Mutations in a minibinder against a Paenibacillus BIG2 domain-containing protein

The binder covered an exposed β-strand edge and an adjoining, largely hydrophobic surface on its target, a BIG2 domain-containing protein from Paenibacillus sp. SYP-B3998. All structures and binding effects described here were computed, and experiments would be needed to confirm them.

Target sequence: MDNGSPVANPTITFTSSDPSVVSIDNQGRVIGIQMGQATITAKLMYHSSIVATIQITAVEMLTPTYTISVTGNSTIKVGQTASYVSHIYDNGTEVFDQSVQWSLRNEDHSNSIMGNITASIGNSLTLKAGSSSRYINKYIVLIATLTSDPTITIEKTIQLKSLL

Starting binder, 65 residues: MRAFDYRGLRILSAEEADGTYTLRFPVRDENNQLLENEIVAPDRETAIEILEDFFASNPDFRARR

Predicted structure:
């Protein structure tokens, strides 16, 4: 590994058969440039007759597989508010460059929704439960839908409780 | 074919009939390009030395799981 600077006794040197596919520098850093194959030849300093290879195939990025979870209380007292946060995962690793659209329905599919969204910032939501005593022990379903792929949704069922 | 864990990767290893030793592993480079790698070396000790130097030179490479 030598680019015009002094180096300590390197143990292995590398060359790429096609640096336009996979490049390697004099420090052994590897970058995939485009799809294809390249052979990296390694020569050990202490065994000049020993040569090893690394065959590298540069492949496209993995297709994201998104899932959603929602954190927040599973109950709200009538007339009160609660906060909810969506968490989005790409192949099991949490990511922060994705967003959800929020919606509500009553669990029983009745037309008068028993709450409303009062604030939405990023992946955070504030939900206000309706005030009527008729709503006590009934359920709202909070729905988070991935903006980039609306077939990906998660539902959280929230029970409305008495203030008392 | 055998497997072992290295830096969060599942590395597949094999000793061929002629005594050469191979290591196969996928890795993400710093540009998120998937690289499918196969080290071919004359013996296990050399294959492991190459693997270790590869990751010493590229510490940010790892599998996404």
């Amino acid at each position: 590994m030598d680019n015009g600077s002094p180096v300590a006794n390197p143990t292995i040197t590398f060359t790429s058969s096609d640096p336009s596919v996979v490049s390697i520098d004099n420090q052994g850093r590897v970058i995939g440039i485009q799809m294809g194959q390249a052979t990296i030849t390694a020569k050990l300093m202490y065994h000049s007759s020993i040569v090893a290879t690394i065959q590298i195939t540069a492949v496209e990025m993995l297709t994201p597989t998104y899932t959603i979870s929602v954190t927040g209380n599973s109950t709200i007292k009538v007339g009160q508010t609660a906060s909810y946060v969506s968490h989005i995962y790409d192949n099991g690793t949490e990511v922060f460059d994705q967003s959800v659209q929020w919606s509500l329905r009553n669990e029983d599919h009745s037309n008068s929704i028993m709450g409303n969204i009062t604030a939405s910032i990023g992946n955070s939501l504030t939900l206000k439960a309706g005030s009527s005593s008729r709503y006590i022990n009934k359920y709202i379903v909070l729905i988070a839908t991935l903006t980039s792929d609306p077939t990906i949704t998660i539902e959280k069922t929230i029970q409305l409780k008495s203030l008392l | 074919m055998r497997a072992f864990d290295y830096r969060g990767l599942r590395i597949l290893s094999a000793e061929e009939a002629d005594g050469t030793y191979t290591l196969r592993f996928p890795v993400r480079d710093e540009n998120n390009q998937l690289l499918e790698n196969e080290i071919v070396a004359p013996d296990r000790e050399t294959a492991i030395e190459i693997l270790e130097d590869f990751f010493a030179s590229n510490p940010d490479f790892r599998a996404r799981r």

In the starting model, binder Leu34, Glu36, Glu38 and Val40, on the fourth strand, formed backbone hydrogen bonds with target Val59, Thr57, Gln55 and Thr53, respectively. Between them, binder Leu35, Asn37 and Ile39 rested on the row formed by target Ala58, Ile56 and Ile54. The binder's helix covered target Ile12, Val30 and Ile54, while binder Ser57 and Asn58 hydrogen bonded to the backbone of target Gln27, Gly28 and Val30. This design was the first parent, and a variant replaced the parent only by ranking better.

The first variant, Asn37 to Val with Glu38 to Leu in the pairing strand, ranked about the same as the parent. Valine lay against target Ile56 as asparagine had, and leucine kept the backbone bond to target Gln55 while adding side-chain contact with it. The extra hydrophobic surface brought no evident benefit.

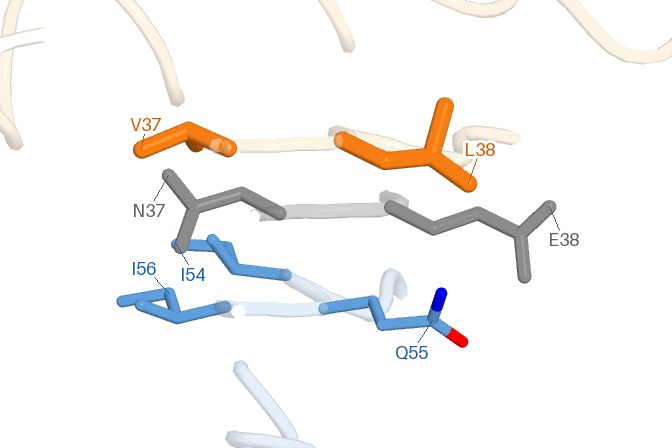
Binder Asn37 to Val and Glu38 to Leu, with old side chains in gray, new ones in orange, and target Ile54, Gln55 and Ile56 in blue. These views use one predicted model apiece and draw its polar contacts as dashes; some don't hold up in repeat predictions, and the text doesn't count them.

Asn32 to Leu in the same strand, with Glu49 to Pro in the helix, came out behind in the prediction. Binder Asn32 had held no stable contact, whereas Glu49 had rested on target Ile12. The variant could not be placed reliably on the target. Proline lacks a backbone amide hydrogen and may have disturbed the helix, but the two mutations were not separated.

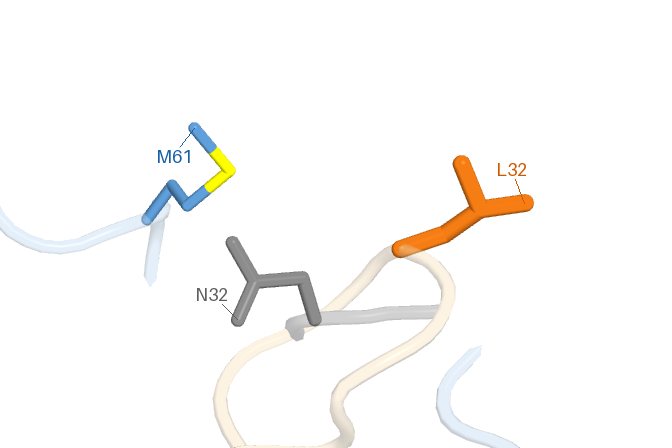
Binder Asn32 to Leu near target Met61, with the variant superimposed on the parent's pose.

Two helix mutations, Asp53 to Glu and Phe54 to Leu, were together expected to enhance affinity. The longer glutamate reached target Phe14 as well as Ile12, while leucine kept the phenylalanine's contact with target Ile54 but not Val30. Elsewhere, binder Glu49 gained a hydrogen bond to target Tyr46, binder Asn58 met target Val30, and binder Asp60 formed a salt bridge with target Arg29. The helix may have settled differently on the surface. This variant became the parent.

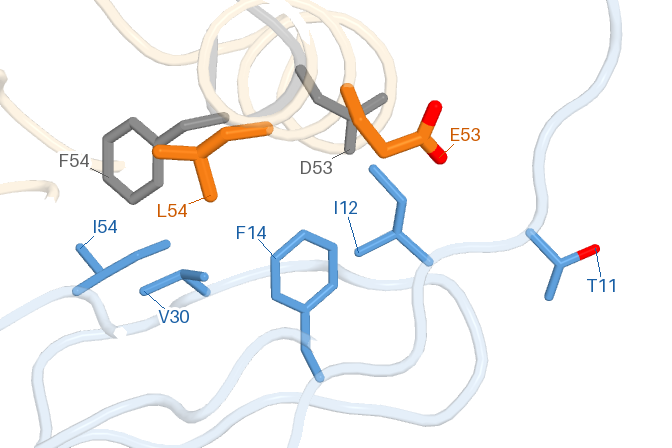
Binder Asp53 to Glu and Phe54 to Leu beside target Ile12, Phe14, Val30 and Ile54.

Leu34 to Ala and Ala41 to Ser, near opposite ends of the pairing strand, left the ranking essentially unchanged. Binder residue 34 kept its backbone bond to target Val59 and added one to Glu60, and binder residue 41 still only grazed target Ala52. Binder Leu54 gained contact with target Phe14, while binder Glu30 lost contact with target Ile31.

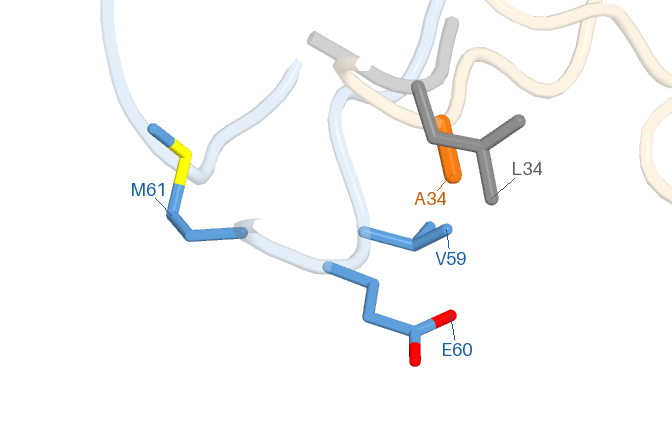
Binder Leu34 to Ala with target Val59, Glu60 and Met61.

The variant carrying Asn37 to Gly in the strand and Asp60 to His in the loop after the helix ranked worse. Position 37 made only marginal contact before and after, but histidine lost the salt bridge to target Arg29, and binder Leu54 came away from target Ile54. Either the missing charge or glycine's tendency to destabilize strands could have been responsible.

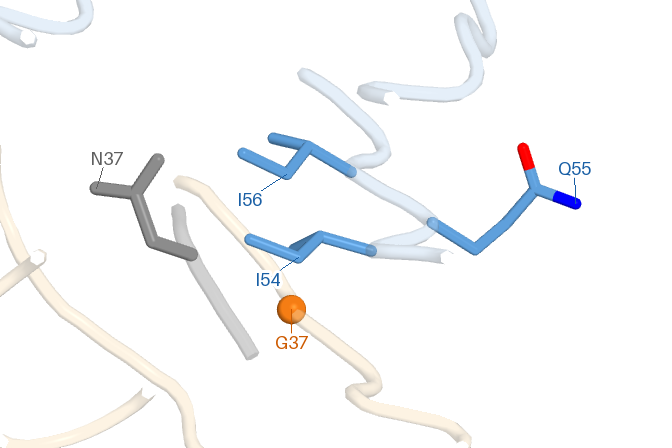
Binder Asn37 to Gly opposite target Ile54, Gln55 and Ile56.

Val40 to Thr in the strand and Glu52 to Arg in the helix came out ahead in the prediction, and both were carried forward. Threonine, β-branched like valine, kept the backbone bond to target Thr53, and neither residue at binder position 52 engaged the target steadily, so local contacts did not explain the gain. Farther away, binder Arg28 formed a salt bridge with target Glu60 and binder Asn32 met target Leu62. Binder Glu49 lost its bond to target Tyr46, and binder Asn58 its packing against target Val30.

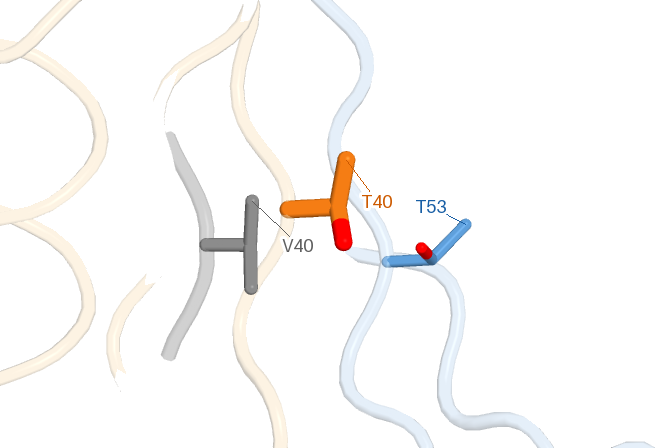
Binder Val40 to Thr next to target Thr53.

With Glu30 to Gln in a loop and Glu36 to Leu in the strand, predicted affinity stayed level with the new parent. Glutamine gave up a salt bridge to target Arg29 but remained against target Ile31. Leucine reproduced the glutamate's backbone bond to target Thr57 and its contact with Val59, suggesting that neither negative charge was essential.

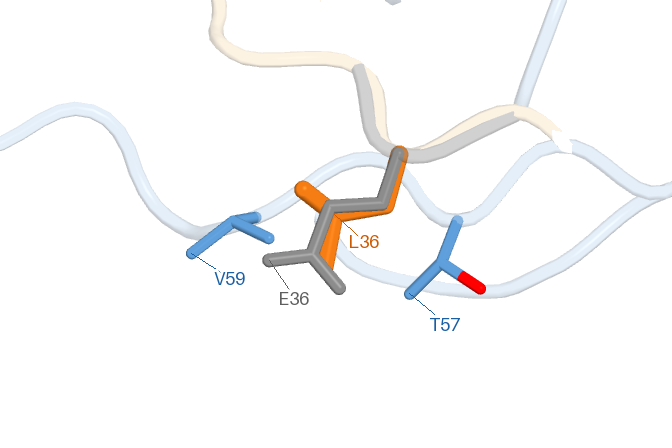
Binder Glu36 to Leu near target Thr57 and Val59, with the parent superimposed on the variant's pose.

Asn31 to Phe in that loop, combined with Ile50 to Tyr in the helix, ranked far worse. Binder residue 31 remained at the fringe of the interface. Binder Ile50 had fitted against target Ala42 and Ile54, whereas tyrosine left Ile54 and spread across target Ile12, Ala42, Leu44 and Ala52. Binder Thr46 and Glu53 lost their contacts with target Leu44 and Phe14, respectively. Although the ring touched more residues, its bulk may have kept the helix from seating properly.

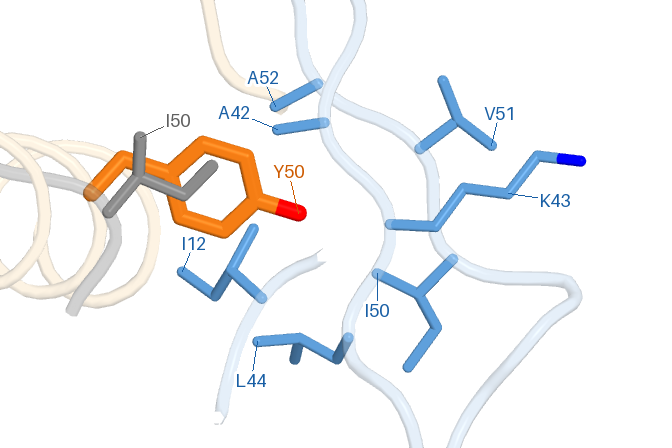
Binder Ile50 to Tyr among target Ile12, Ala42, Leu44 and Ala52.

The strand mutations Asn37 to Leu and Glu38 to Arg came out even with the parent. Leucine turned glancing contacts into packing against target Ile54 and Ile56, and arginine retained the backbone bond to target Gln55. Binder Leu54 also reached target Phe14, but binder Arg28 lost its salt bridge to target Glu60. As with valine, a hydrophobic residue at position 37 brought no net gain.

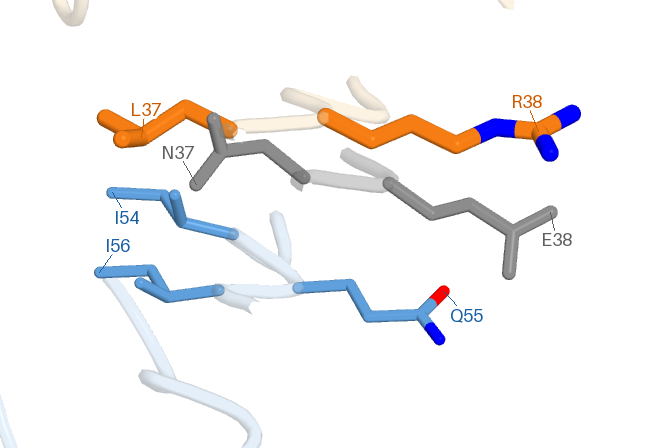
Binder Asn37 to Leu and Glu38 to Arg along target Ile54, Gln55 and Ile56.

Ser57 to Gln and Asn58 to Tyr, where the helix gives way to a loop, were expected to reduce affinity greatly. In the parent, serine hydrogen bonded to the backbone of target Gln27, and asparagine to that of target Gly28 and Val30. No dependable binding arrangement emerged for the variant. The larger side chains plausibly could not fit so close to the target's backbone.

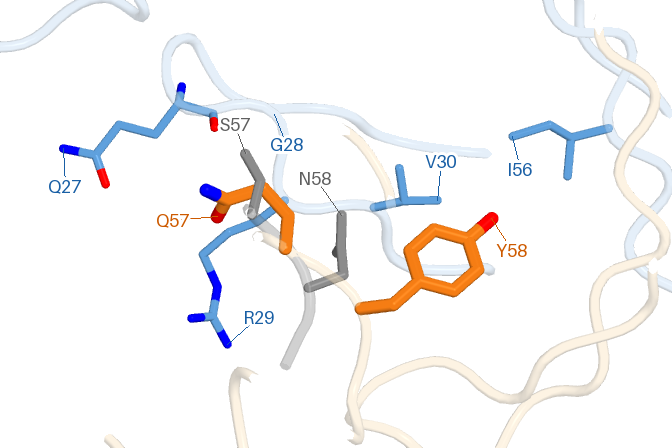
Binder Ser57 to Gln and Asn58 to Tyr, overlaid on the parent's pose beside target Gln27, Gly28, Arg29 and Val30.

Gln33 to Trp with Glu36 to Leu, both in the pairing strand, ranked better and became the parent. Glutamine had contacted target Gly32, Ala58 and Met61 and bonded to the backbone of Glu60. Tryptophan bonded instead to the backbone of target Gly32 and extended the packing to target Ile33, Gln34, Met35, Val59 and Glu60. Binder Asn58 also regained its packing against target Val30. Contacts at position 36 were again unchanged, so the broad indole ring, spanning two target segments, seemed the likelier contributor, although it was not tested alone.

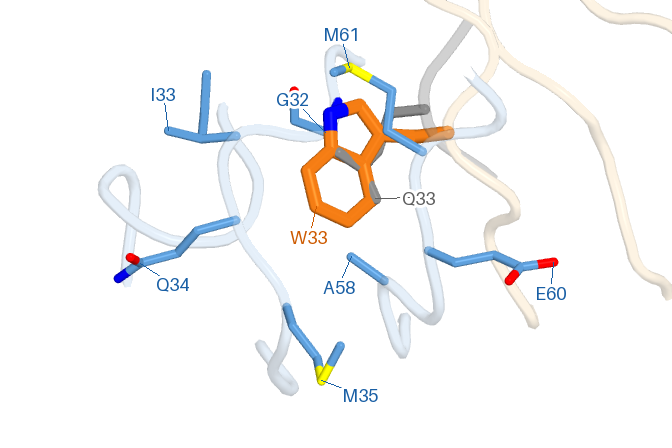
Binder Gln33 to Trp with target Gly32, Ile33, Gln34, Met35, Ala58, Glu60 and Met61.

Leu9 to Val in the second strand, with Leu36 to Arg, made no appreciable difference to the prediction. Binder position 9 had no lasting contact with the target in either form. Arginine kept the backbone bond to target Thr57 and lay against Val59, presumably using its aliphatic stem much as leucine had used its side chain.

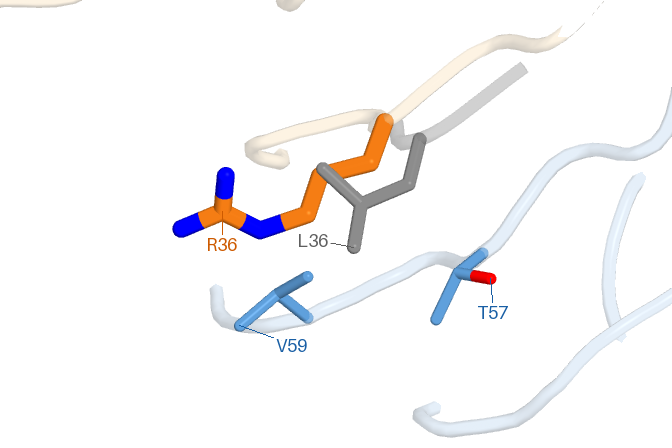
Binder Leu36 to Arg beside target Thr57 and Val59.

When Leu36 to Arg was instead paired with Arg62 to Lys in the terminal loop, the variant again ranked alongside the parent. The contacts with target Thr57 and Val59 persisted, and neither basic residue at binder position 62 engaged the target consistently. The parent kept Leu36.

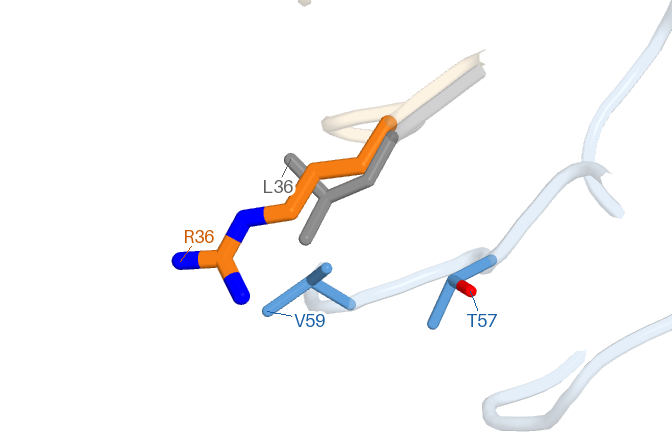
Binder Leu36 to Arg in this variant, with target Thr57 and Val59.

Shortening two helix side chains, Glu53 to Ala and Ser57 to Ala, was expected to leave affinity about the same. Binder Ala53 only brushed target Ile12 and Phe14, and binder Ala57 lost the hydrogen bond to target Gln27 while staying against Gly28. Binder Arg28 switched its salt bridge from target Glu60 to Asp90, and binder Asn58 lost its packing against target Val30. The glutamate's reach and the serine's hydroxyl therefore appeared dispensable in this parent.

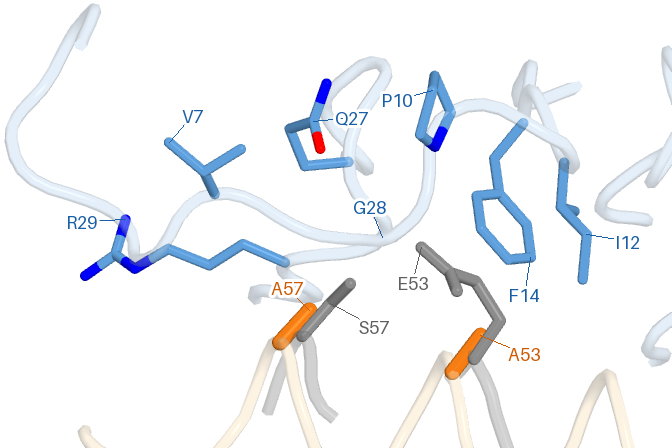
Binder Glu53 to Ala and Ser57 to Ala near target Ile12, Phe14, Gln27 and Gly28.

Trp33 to His together with Asn58 to Gln came out far behind in the prediction. Histidine preserved the bond to target Gly32 but packed only against Met61, while glutamine made the same contacts as asparagine. Binder Asn32 lost a backbone bond to target Leu62, and binder Glu53 and Phe61 lost contact with target Phe14 and Val30, respectively. The smaller ring probably left surface uncovered, though the longer amide at position 58 could also have displaced its neighbors.

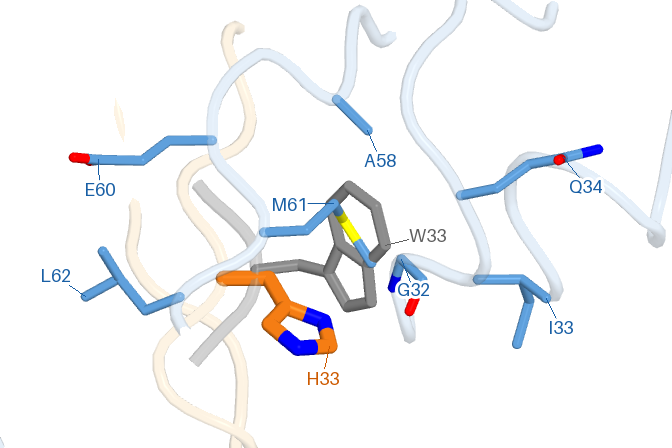
Binder Trp33 to His with target Gly32, Ala58, Met61 and Leu62.

Trp33 to Arg, with the reversion Leu36 to Glu, was expected to reduce affinity. Arginine bonded to the backbone of target Gly32, Ile33 and Val59 but covered less of the site than tryptophan, and position 36 kept its contacts. Binder Glu30 gained contact with target Ile31, but binder Arg28 lost its salt bridge, and backbone pairing with target Glu60 and Leu62 disappeared. Extra hydrogen bonds from a flexible side chain apparently did not replace the ring's packing.

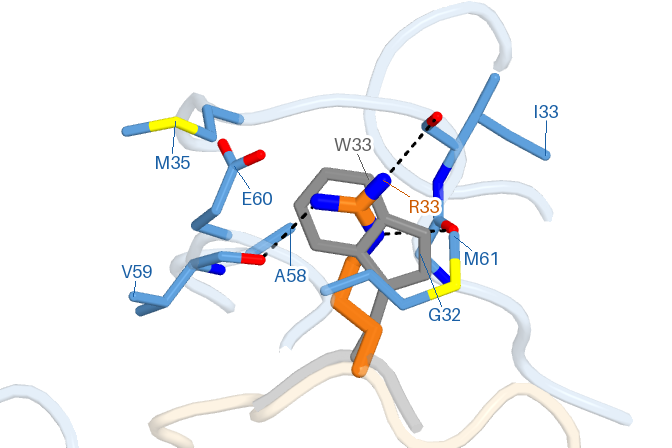
Binder Trp33 to Arg near target Gly32, Ile33, Val59 and Met61, with the parent superimposed on the variant's pose.

The loop mutations Asn31 to Asp and Phe61 to Tyr ranked on a par with the parent and were not kept. Aspartate lost the asparagine's faint contacts with target Ile31 and Met61, and tyrosine only skimmed target Val30, where phenylalanine had packed. Binder Asn32 also lost its backbone bond to target Leu62, suggesting that these peripheral contacts contributed little.

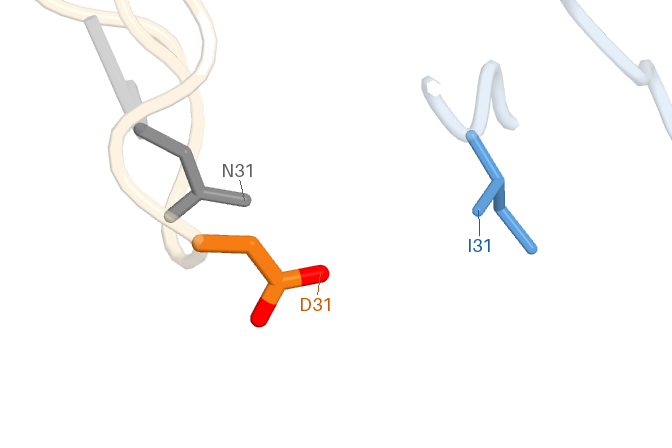
Binder Asn31 to Asp near target Ile31.

The best design overall carried Gln33 to Trp, Glu36 to Leu, Val40 to Thr, Glu52 to Arg, Asp53 to Glu and Phe54 to Leu. It ranked far better than the starting binder, and its interface was predicted with confidence.

Final binder: MRAFDYRGLRILSAEEADGTYTLRFPVRDENNWLLLNEITAPDRETAIEILRELFASNPDFRARR

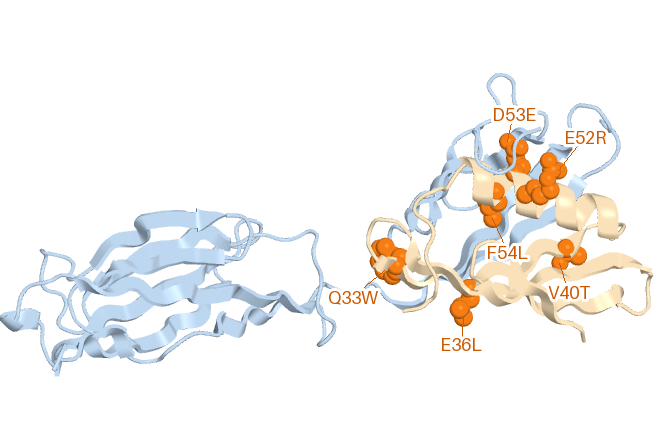
The final complex, with the target in pale blue, the binder in pale orange, and side chains that differ from the start as orange spheres.

The predictions favored a binder whose strand paired with the target edge from Thr53 to Leu62, with binder Leu35 and Ile39, which were never varied, covering target Ala58, Ile56 and Ile54. Binder positions 34, 36, 38 and 40 bonded through the backbone and accepted different side chains. Position 33 did best with tryptophan, which combined broad packing with a hydrogen bond to target Gly32. On the helix, the preferred designs placed medium-sized aliphatic residues at positions 50 and 54 against target Ile54, a small residue at 57, and, just beyond it, asparagine at 58 to bond with the backbone of target Gly28 and Val30. Individual peripheral salt bridges seemed to matter less.

The predictions disfavored variants with histidine or arginine at binder position 33, glycine in the pairing strand, proline in the helix, tyrosine at 50, or larger residues at 57 and 58. Each of these arrived with a second mutation, so its individual cost remained an inference.